The binder, a nanobody, covers a mostly helical surface on a helix-turn-helix transcriptional regulator from an Actinomycetes bacterium. The patch joins an early helix to a later loop and helix, mixing hydrophobic and charged side chains.

Target sequence: MVQYSTTVDRAFAALADPTRRAVLERLGSGSATISELAEPFGMSLTGMKKHIRLLEEARLVTTEKVGRVRRCMLAPYAFKGISTWLQRLDRFAHVVEQTKGDR

Starting nanobody, the initial lead: QVQLQESGGGLVQAGGSLRLSCAASRSISGVLKNNWYRQPPGMQRELVATIGIFGSTKYADSVKGRFTISRDRARNTVYLQMNSLKPEDTGVYYCNAVVYNDDTGATYQYWGQGTQVTVSS

Modelled complex:
């Protein structure tokens, strides 16, 4: 049995922050160090580490130590539910627009 | 087996507008971002606009304020609204989808075949 509700709740809580959403979009283009992730936001390494920890706890990001540096990457299976949910919301909004527009 | 098909290109006078569409042949699960690229005559292909999974947008400096990327997930379609067109915007426009496959953990890209945009002075 999958602990679906707890995992999904943690994912949405982690995604409530625009910085964490931007980090996830960046990691879609490949792995990055915490320094590389922090620089575009003008953020301290400590601040970015906190965001990465929250994303890791939500199982949206994994990290791997390569030498002295920790690299961040998208976790496997992280977006399956979220992508489906976003698709459904767009479909609902589209139906509402169509019923308004041409009656 | 997913195919992307651009449409909406053509010949337009400077100052005019065009709306490009990029339709996917079927729903694509796991799209991380959608891009529009263009290839001007005799030049390398360049990124024009990006829309991320959460709706964030980015634009090349040369098109900011004139071009708008948008997406309709229900119709499997991405758009590029191009206003105040200049001769420098002439080129072949390609749509692109960057997809994360949850089952394999791999990232894949899908490309359209391109649509010609020609802006006359």
């Amino acid at each position: 049995m999958v602990q679906y509700s707890t995992t999904v709740d943690r994912a949405f809580a982690a995604l409530a922050d625009p910085t964490r959403r931007a980090v996830l979009e960046r990691l879609g283009s490949g792995s990055a160090t915490i320094s590389e992730l922090a620089e575009p936001f003008g953020m301290s390494l400590t601040g970015m580490k906190k965001h990465i920890r929250l994303l890791e706890e939500a199982r949206l990001v994994t990290t791997e130590k390569v030498g002295r540096v920790r690299r961040c990457m998208l976790a496997p299976y992280a977006f399956k539910g979220i992508s489906t949910w976003l698709q459904r919301l767009d479909r609902f909004a589209h139906v509402v627009e169509q019923t308004k527009g041409d009656r | 087996q997913v195919q992307l098909q651009e449409s909406g290109g053509g010949l337009v006078q400077a100052g005019g507008s065009l709306r490009l569409s990029c339709a996917a042949s079927r729903s694509i699960s796991g799209v991380l971002k959608n891009n529009w690229y263009r290839q001007p005559p005799g030049m390398q292909r360049e990124l024009v606009a990006t829309i991320g999974i959460f709706g964030s947008t980015k634009y090349a400096d040369s098109v900011k304020g004139r071009f708008t990327i948008s997406r309709d997930r229900a119709r499997n379609t991405v758009y590029l609204q191009m206003n105040s067109l200049k001769p420098e915007d002439t080129g072949v426009y390609y749509c692109n989808a960057v997809v994360y496959n949850d089952d394999t953990g791999a990232t894949y890209q899908y490309w359209g075949q391109g649509t010609q945009v020609t802006v006359s002075s």

All structures and effects on binding here are a prediction model's estimates, not measurements. Numbering is sequential along each chain, with no antibody scheme, and every replacement is in the binder.

## CDR2 and CDR3 together

What happens with G52A, Y100F, D102E and D103V? Binder Gly52 and Asp103 graze target Glu25 and Tyr77, respectively. Binder Tyr100 lies against target Leu74 and Phe79 and hydrogen-bonds to Ala75's backbone, while Asp102 bonds to the target backbone at Tyr77, Ala78 and Lys80.

Predicted binding is stronger, and this candidate becomes the current lead. Ala52 and Val103 now rest on those target residues, Phe100 covers target Leu74 to Pro76, and Glu102 bonds to the backbone from Tyr77 to Phe79. Closer packing may help, but no single replacement can take credit.

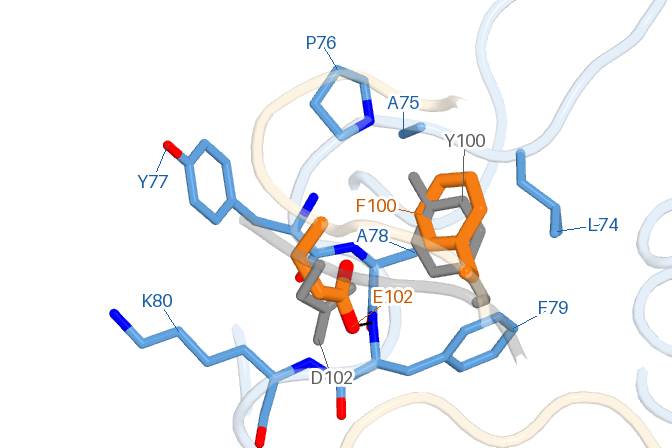
D102E and Y100F beside target Leu74 to Lys80, with old side chains gray, new ones orange and target residues blue. Only one of the repeated predictions is pictured each time, with dashes for its possible hydrogen bonds; the text follows the consensus of the predictions, so the two can differ.

## Across the loops

How do G30L, L32N, S56G and F100Y fare? Binder Gly30 has no steady partner, Leu32 touches target Gly28, Leu74 and Phe79, Ser56 bonds to target Glu25, and Phe100 covers target Leu74 to Pro76.

The candidate's predicted binding is weaker, and it is dropped. No reliable complex emerges, so blaming the loss of Leu32's hydrophobic bulk or Ser56's hydroxyl is a guess.

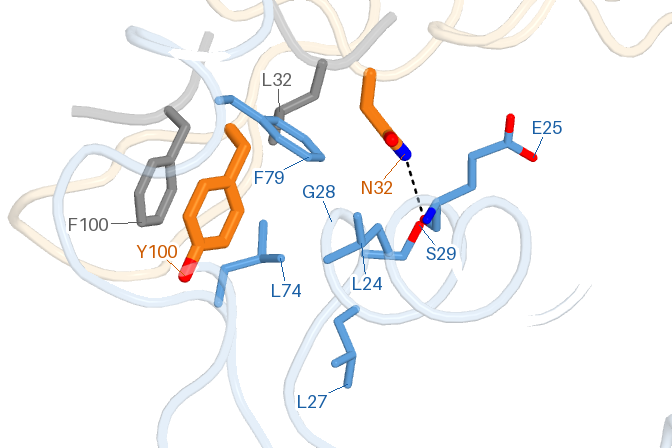
L32N and F100Y near target Gly28, Leu74 and Phe79.

## Aspartates in CDR3

Suppose E102D and V103D accompany K33H and A52S? Binder Glu102 and Val103 engage the target's Tyr77 loop, Lys33 brushes target Ser29, and Ala52 meets target Glu25.

Weaker binding is predicted, so the current lead stays. Ser52 gains a hydrogen bond to target Glu25, but binder Phe54 loses its backbone bond there. Asp102 misses target Ala78 and Phe79, and Asp103 hardly reaches Tyr77. A looser hold on this loop may contribute.

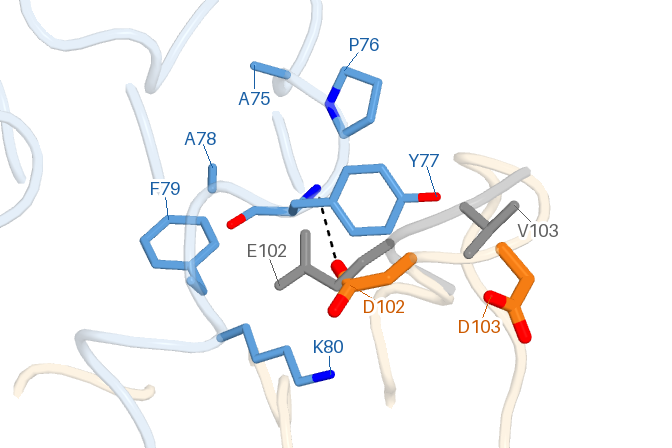
E102D and V103D beside target Ala75 to Lys80.

## Leucine at 54

What about S27E, F54L, S56T and E102D? Binder Phe54 nestles among target Leu15, Arg21, Leu24, Glu25, Phe79 and Leu86. Ser27 skims target Gln87, Ser56 bonds to target Glu25, and Glu102 holds the target loop.

Predicted binding is much weaker, with no trustworthy placement, and the candidate is discarded. Leucine may fill the pocket poorly, though the other replacements cloud the picture.

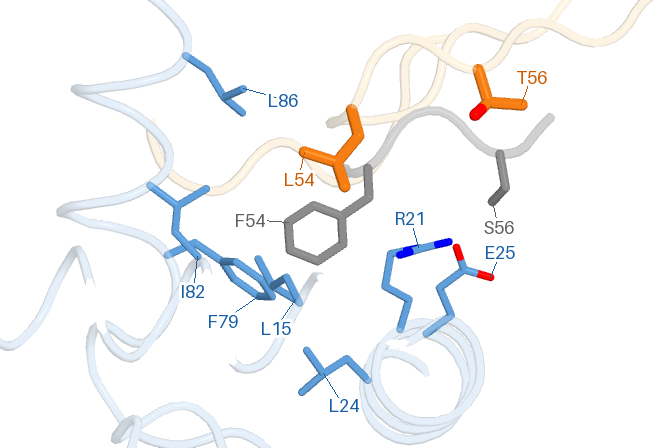
F54L and S56T near target Leu15, Arg21, Leu24 and Glu25.

## Different rings

Does the interface welcome L32Y, A52Y, F54H and E102T? Binder Leu32 lies by target Phe79, Ala52 by target Glu25, Phe54 in the pocket, and Glu102 along the loop.

It seems not: predicted binding is far weaker, and the current lead remains. The model settles on no arrangement. Crowding by the tyrosines and histidine's polarity are both plausible causes.

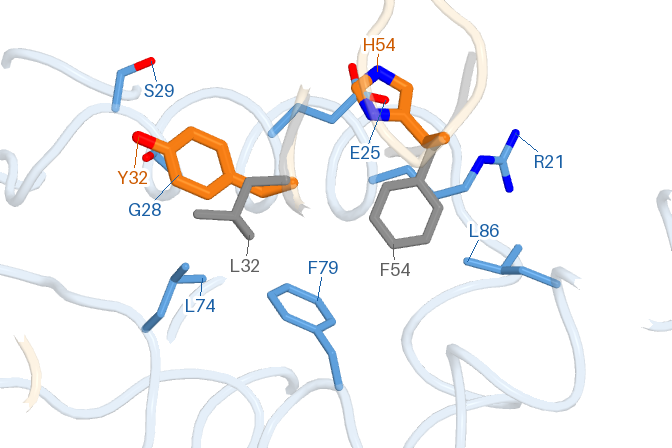
F54H and L32Y, overlaid on the earlier design's pose, near target Glu25, Leu74 and Phe79.

## Larger side chains

Where do S27E, G30Q, F54Y and V103L take us? Binder Ser27 and Gly30 make little target contact, whereas Phe54 occupies the pocket and Val103 leans on target Tyr77.

They give much weaker predicted binding and are set aside. Without a dependable structure, we cannot tell which enlargement matters.

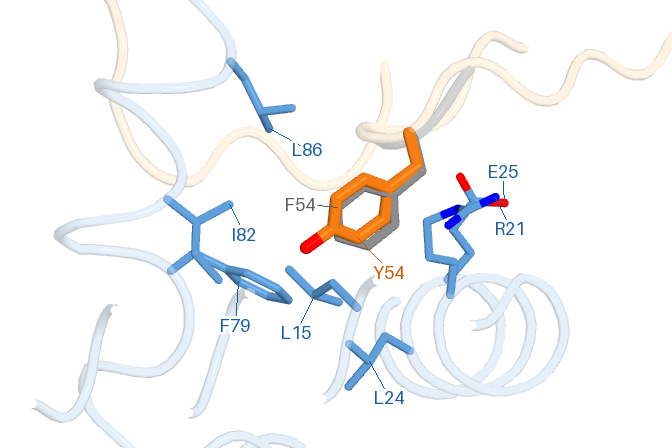
F54Y, overlaid on the earlier design's pose, among target Leu15, Leu24 and Leu86.

## Added negative charge

How does the target receive K33D, E102D, V103D and Q109D? Binder Lys33 brushes target Ser29, Glu102 and Val103 meet target Tyr77, and Gln109 has no steady partner.

Binding is predicted to be far weaker, and none is kept. The placement is uncertain, but Asp33 might be repelled by target Glu25, compounding a looser CDR3.

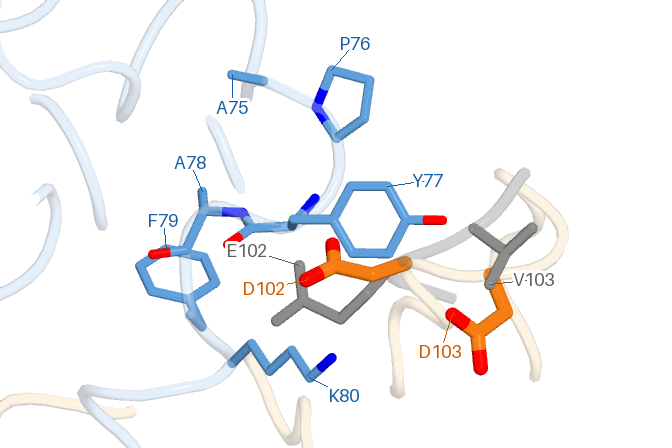
E102D and V103D, overlaid on the earlier design's pose, beside target Tyr77 to Lys80.

## Shape and flexibility

What follows from F54P, F100L, E102R and V103G? Binder Phe54 fills the pocket, while Phe100, Glu102 and Val103 line the target from Leu74 to Lys80.

Much weaker predicted binding leaves the current lead in place. No credible complex forms, perhaps because both contact regions are disturbed at once.

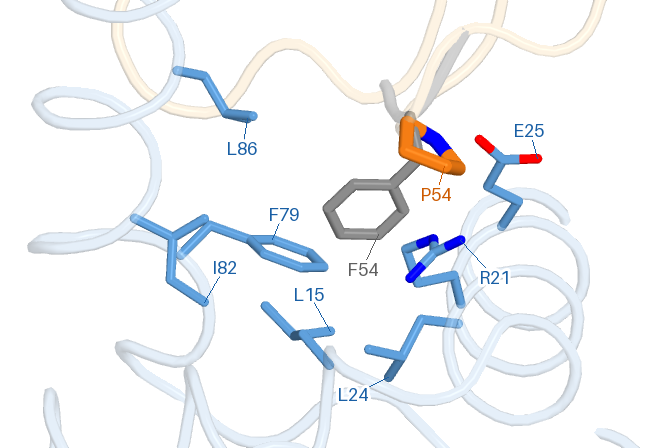
F54P, overlaid on the earlier design's pose, near target Leu15, Leu24 and Phe79.

## Arginine at 33

Does K33R matter, when binder Lys33 only brushes target Ser29?

It does: predicted binding is stronger, making this the current lead. Arg33 hydrogen-bonds to target Ser29 and the backbone of Gly28. Its broad guanidinium group can probably bridge partners that lysine's single amine cannot.

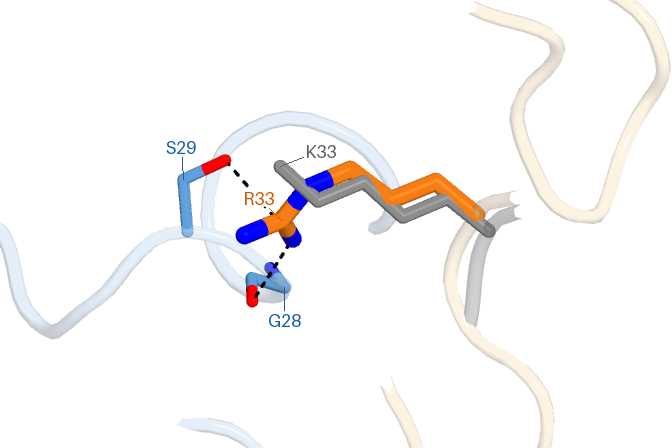
K33R beside target Gly28 and Ser29.

## A hydroxyl at 54

What does F54Y do alone? Binder Phe54 sits against target Leu15, Arg21, Leu24 and Glu25.

Predicted binding turns far weaker, and phenylalanine stays. The nanobody docks differently, with Tyr54 near target Arg26, Leu37 and Phe41. The original pocket apparently lacks room or a partner for the hydroxyl.

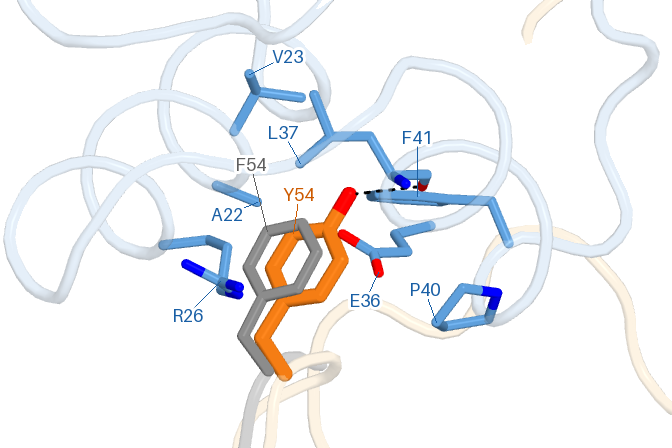
F54Y near target Arg26, Leu37 and Phe41, with the old binder overlaid on the new pose.

## A charge at 100

And F100R, where binder Phe100 touches target Leu74, Ala75 and Phe79?

This candidate is passed over, its predicted binding much weaker. The nanobody relocates, and Arg100 forms a salt bridge with target Asp17. The hydrophobic patch presumably suits a ring better than a charge, and a new salt bridge need not mean a better complex.

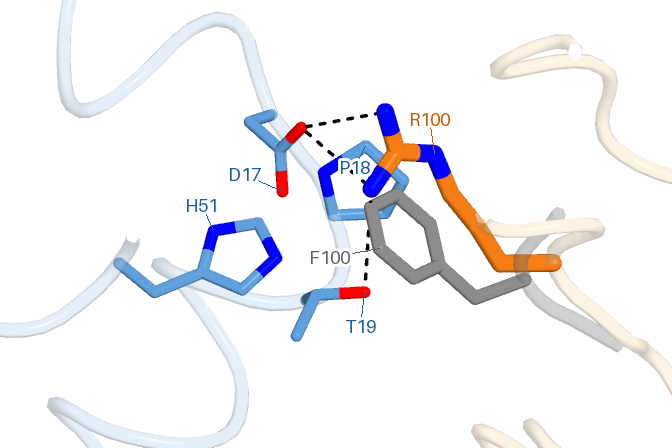
F100R near target Asp17 and Pro18, with the old binder overlaid on the new pose.

## An isomer at 32

How does L32I compare? Binder Leu32 contacts target Gly28, Leu74 and Phe79.

Far weaker binding is predicted, so leucine is retained. Ile32 keeps the other contacts but misses target Leu74. Branching nearer the backbone may spoil the fit, although this small contact change hardly explains so large a drop.

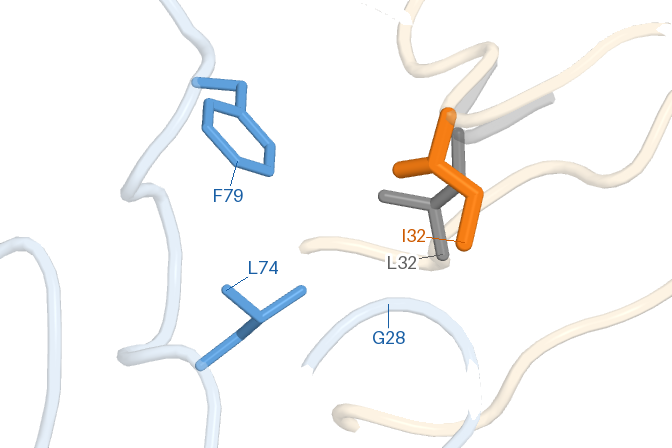
L32I beside target Gly28, Leu74 and Phe79.

## Threonine at 30

What comes of G30T, given that binder Gly30 has no steady target contact?

Stronger predicted binding makes this candidate the current lead. Thr30 rests against target Phe79, and binder Arg73 regains contact with target Gln87. Threonine likely adds packing and may also steady CDR1.

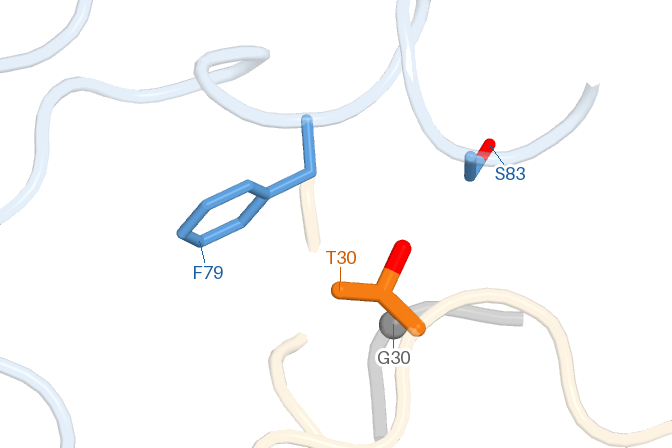
G30T near target Phe79 and Ser83.

## Glutamate at 108

Does Y108E register, with binder Tyr108 making no lasting target contact?

Predicted binding is essentially unchanged, and the current lead keeps tyrosine. Glu108 finds no partner either, which probably explains the indifference.

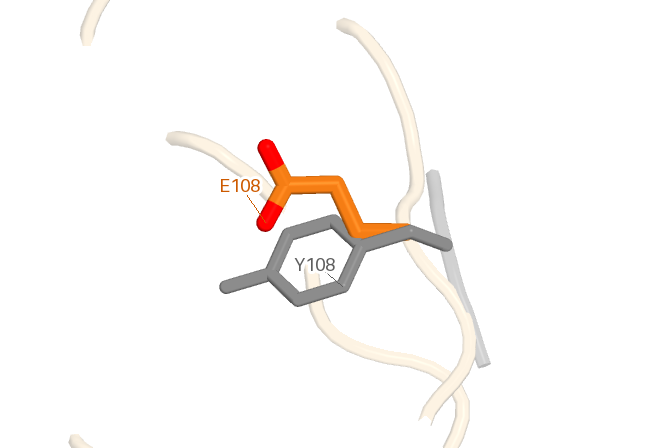
Y108E, with no target residue close enough to be drawn.

## Proline at 102

What does E102P bring? Binder Glu102 hydrogen-bonds along the target backbone from Tyr77 to Lys80.

It brings far weaker predicted binding and is not adopted. Pro102 keeps a backbone bond with target Tyr77, but the other bonds vanish, and binder Phe100 loses target Phe79. Glutamate's carboxylate probably caps the start of the target helix by accepting bonds from exposed backbone amides, which proline's ring cannot do.

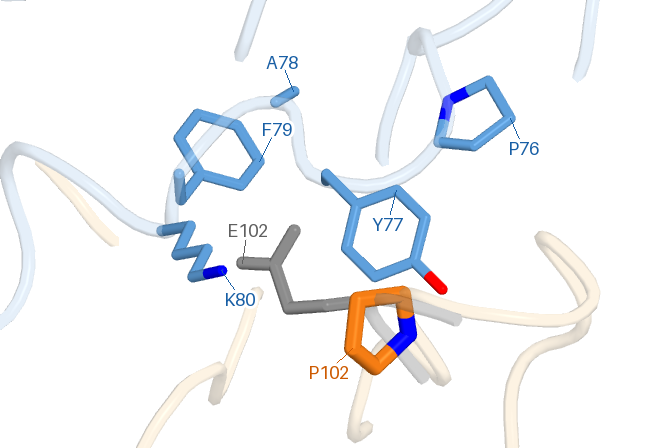
E102P beside target Pro76 to Lys80.

## Amides in CDR2

How about S27R, F54Q, S56N and F100A? Binder Ser27 skims target Gln87, Phe54 fills the pocket, Ser56 bonds to target Glu25, and Phe100 covers target Leu74 and Phe79.

Binding, as predicted, is much weaker, and the current lead stands. No placement is reliable, but removing both phenylalanines plausibly sacrifices substantial hydrophobic contact.

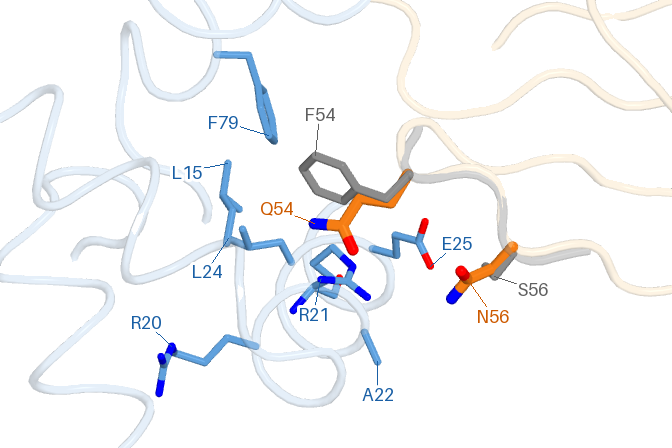
F54Q and S56N, overlaid on the earlier design's pose, near target Arg21, Leu24 and Glu25.

## Lysine at 54

What happens with F54K? Binder Phe54 touches acidic target Glu25 as well as hydrophobic Leu15, Leu24, Phe79, Ile82 and Leu86.

Predicted binding is far weaker, so the replacement is rejected. The model finds no convincing complex. Burying a charge probably costs more than pairing with target Glu25 could repay.

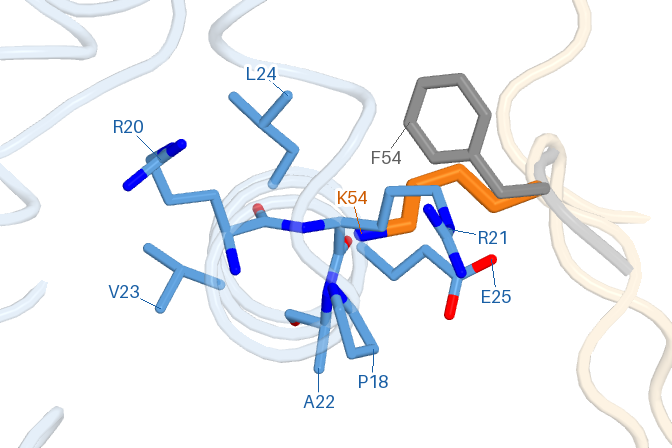
F54K, overlaid on the earlier design's pose, near target Arg21, Leu24 and Glu25.

## What the target wants

The best design carries G30T, K33R, G52A, Y100F, D102E and D103V. Its modelled interface is confident, and its predicted binding is far stronger than the starting nanobody's.

Final sequence: QVQLQESGGGLVQAGGSLRLSCAASRSISTVLRNNWYRQPPGMQRELVATIAIFGSTKYADSVKGRFTISRDRARNTVYLQMNSLKPEDTGVYYCNAVVFNEVTGATYQYWGQGTQVTVSS

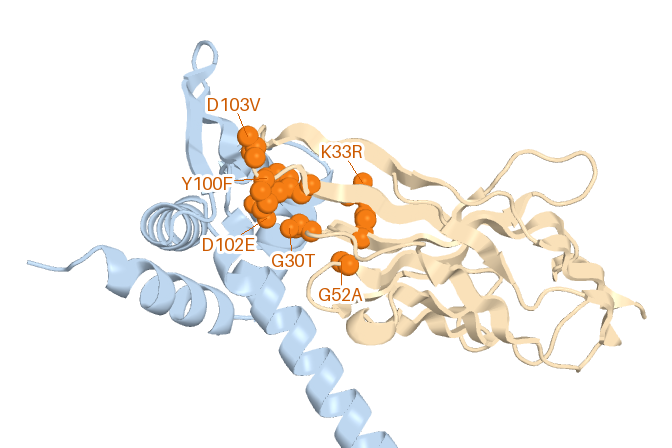
The whole final complex, with the target pale blue, the binder pale orange and side chains that differ from the start as orange spheres.

The predictions favor phenylalanine at binder position 54, in the pocket around target Leu15, Leu24 and Leu86. They also favor uncharged packing around target Leu74 and Phe79, supplied by binder Thr30, Leu32 and Phe100.

Polar contacts frame this core. Binder Arg33 reaches target Gly28 and Ser29, and Glu102 supplies a carboxylate for the target backbone from Tyr77 to Lys80. Binder Ser56 bonds to target Glu25 and framework Arg73 pairs with target Asp90, though neither is tested alone, nor are the small nonpolar Ala52 and Val103.

In the binder, the predictions argue against a hydroxyl or positive charge at 54, arginine at 100, isoleucine at 32 and proline at 102, while position 108 appears tolerant.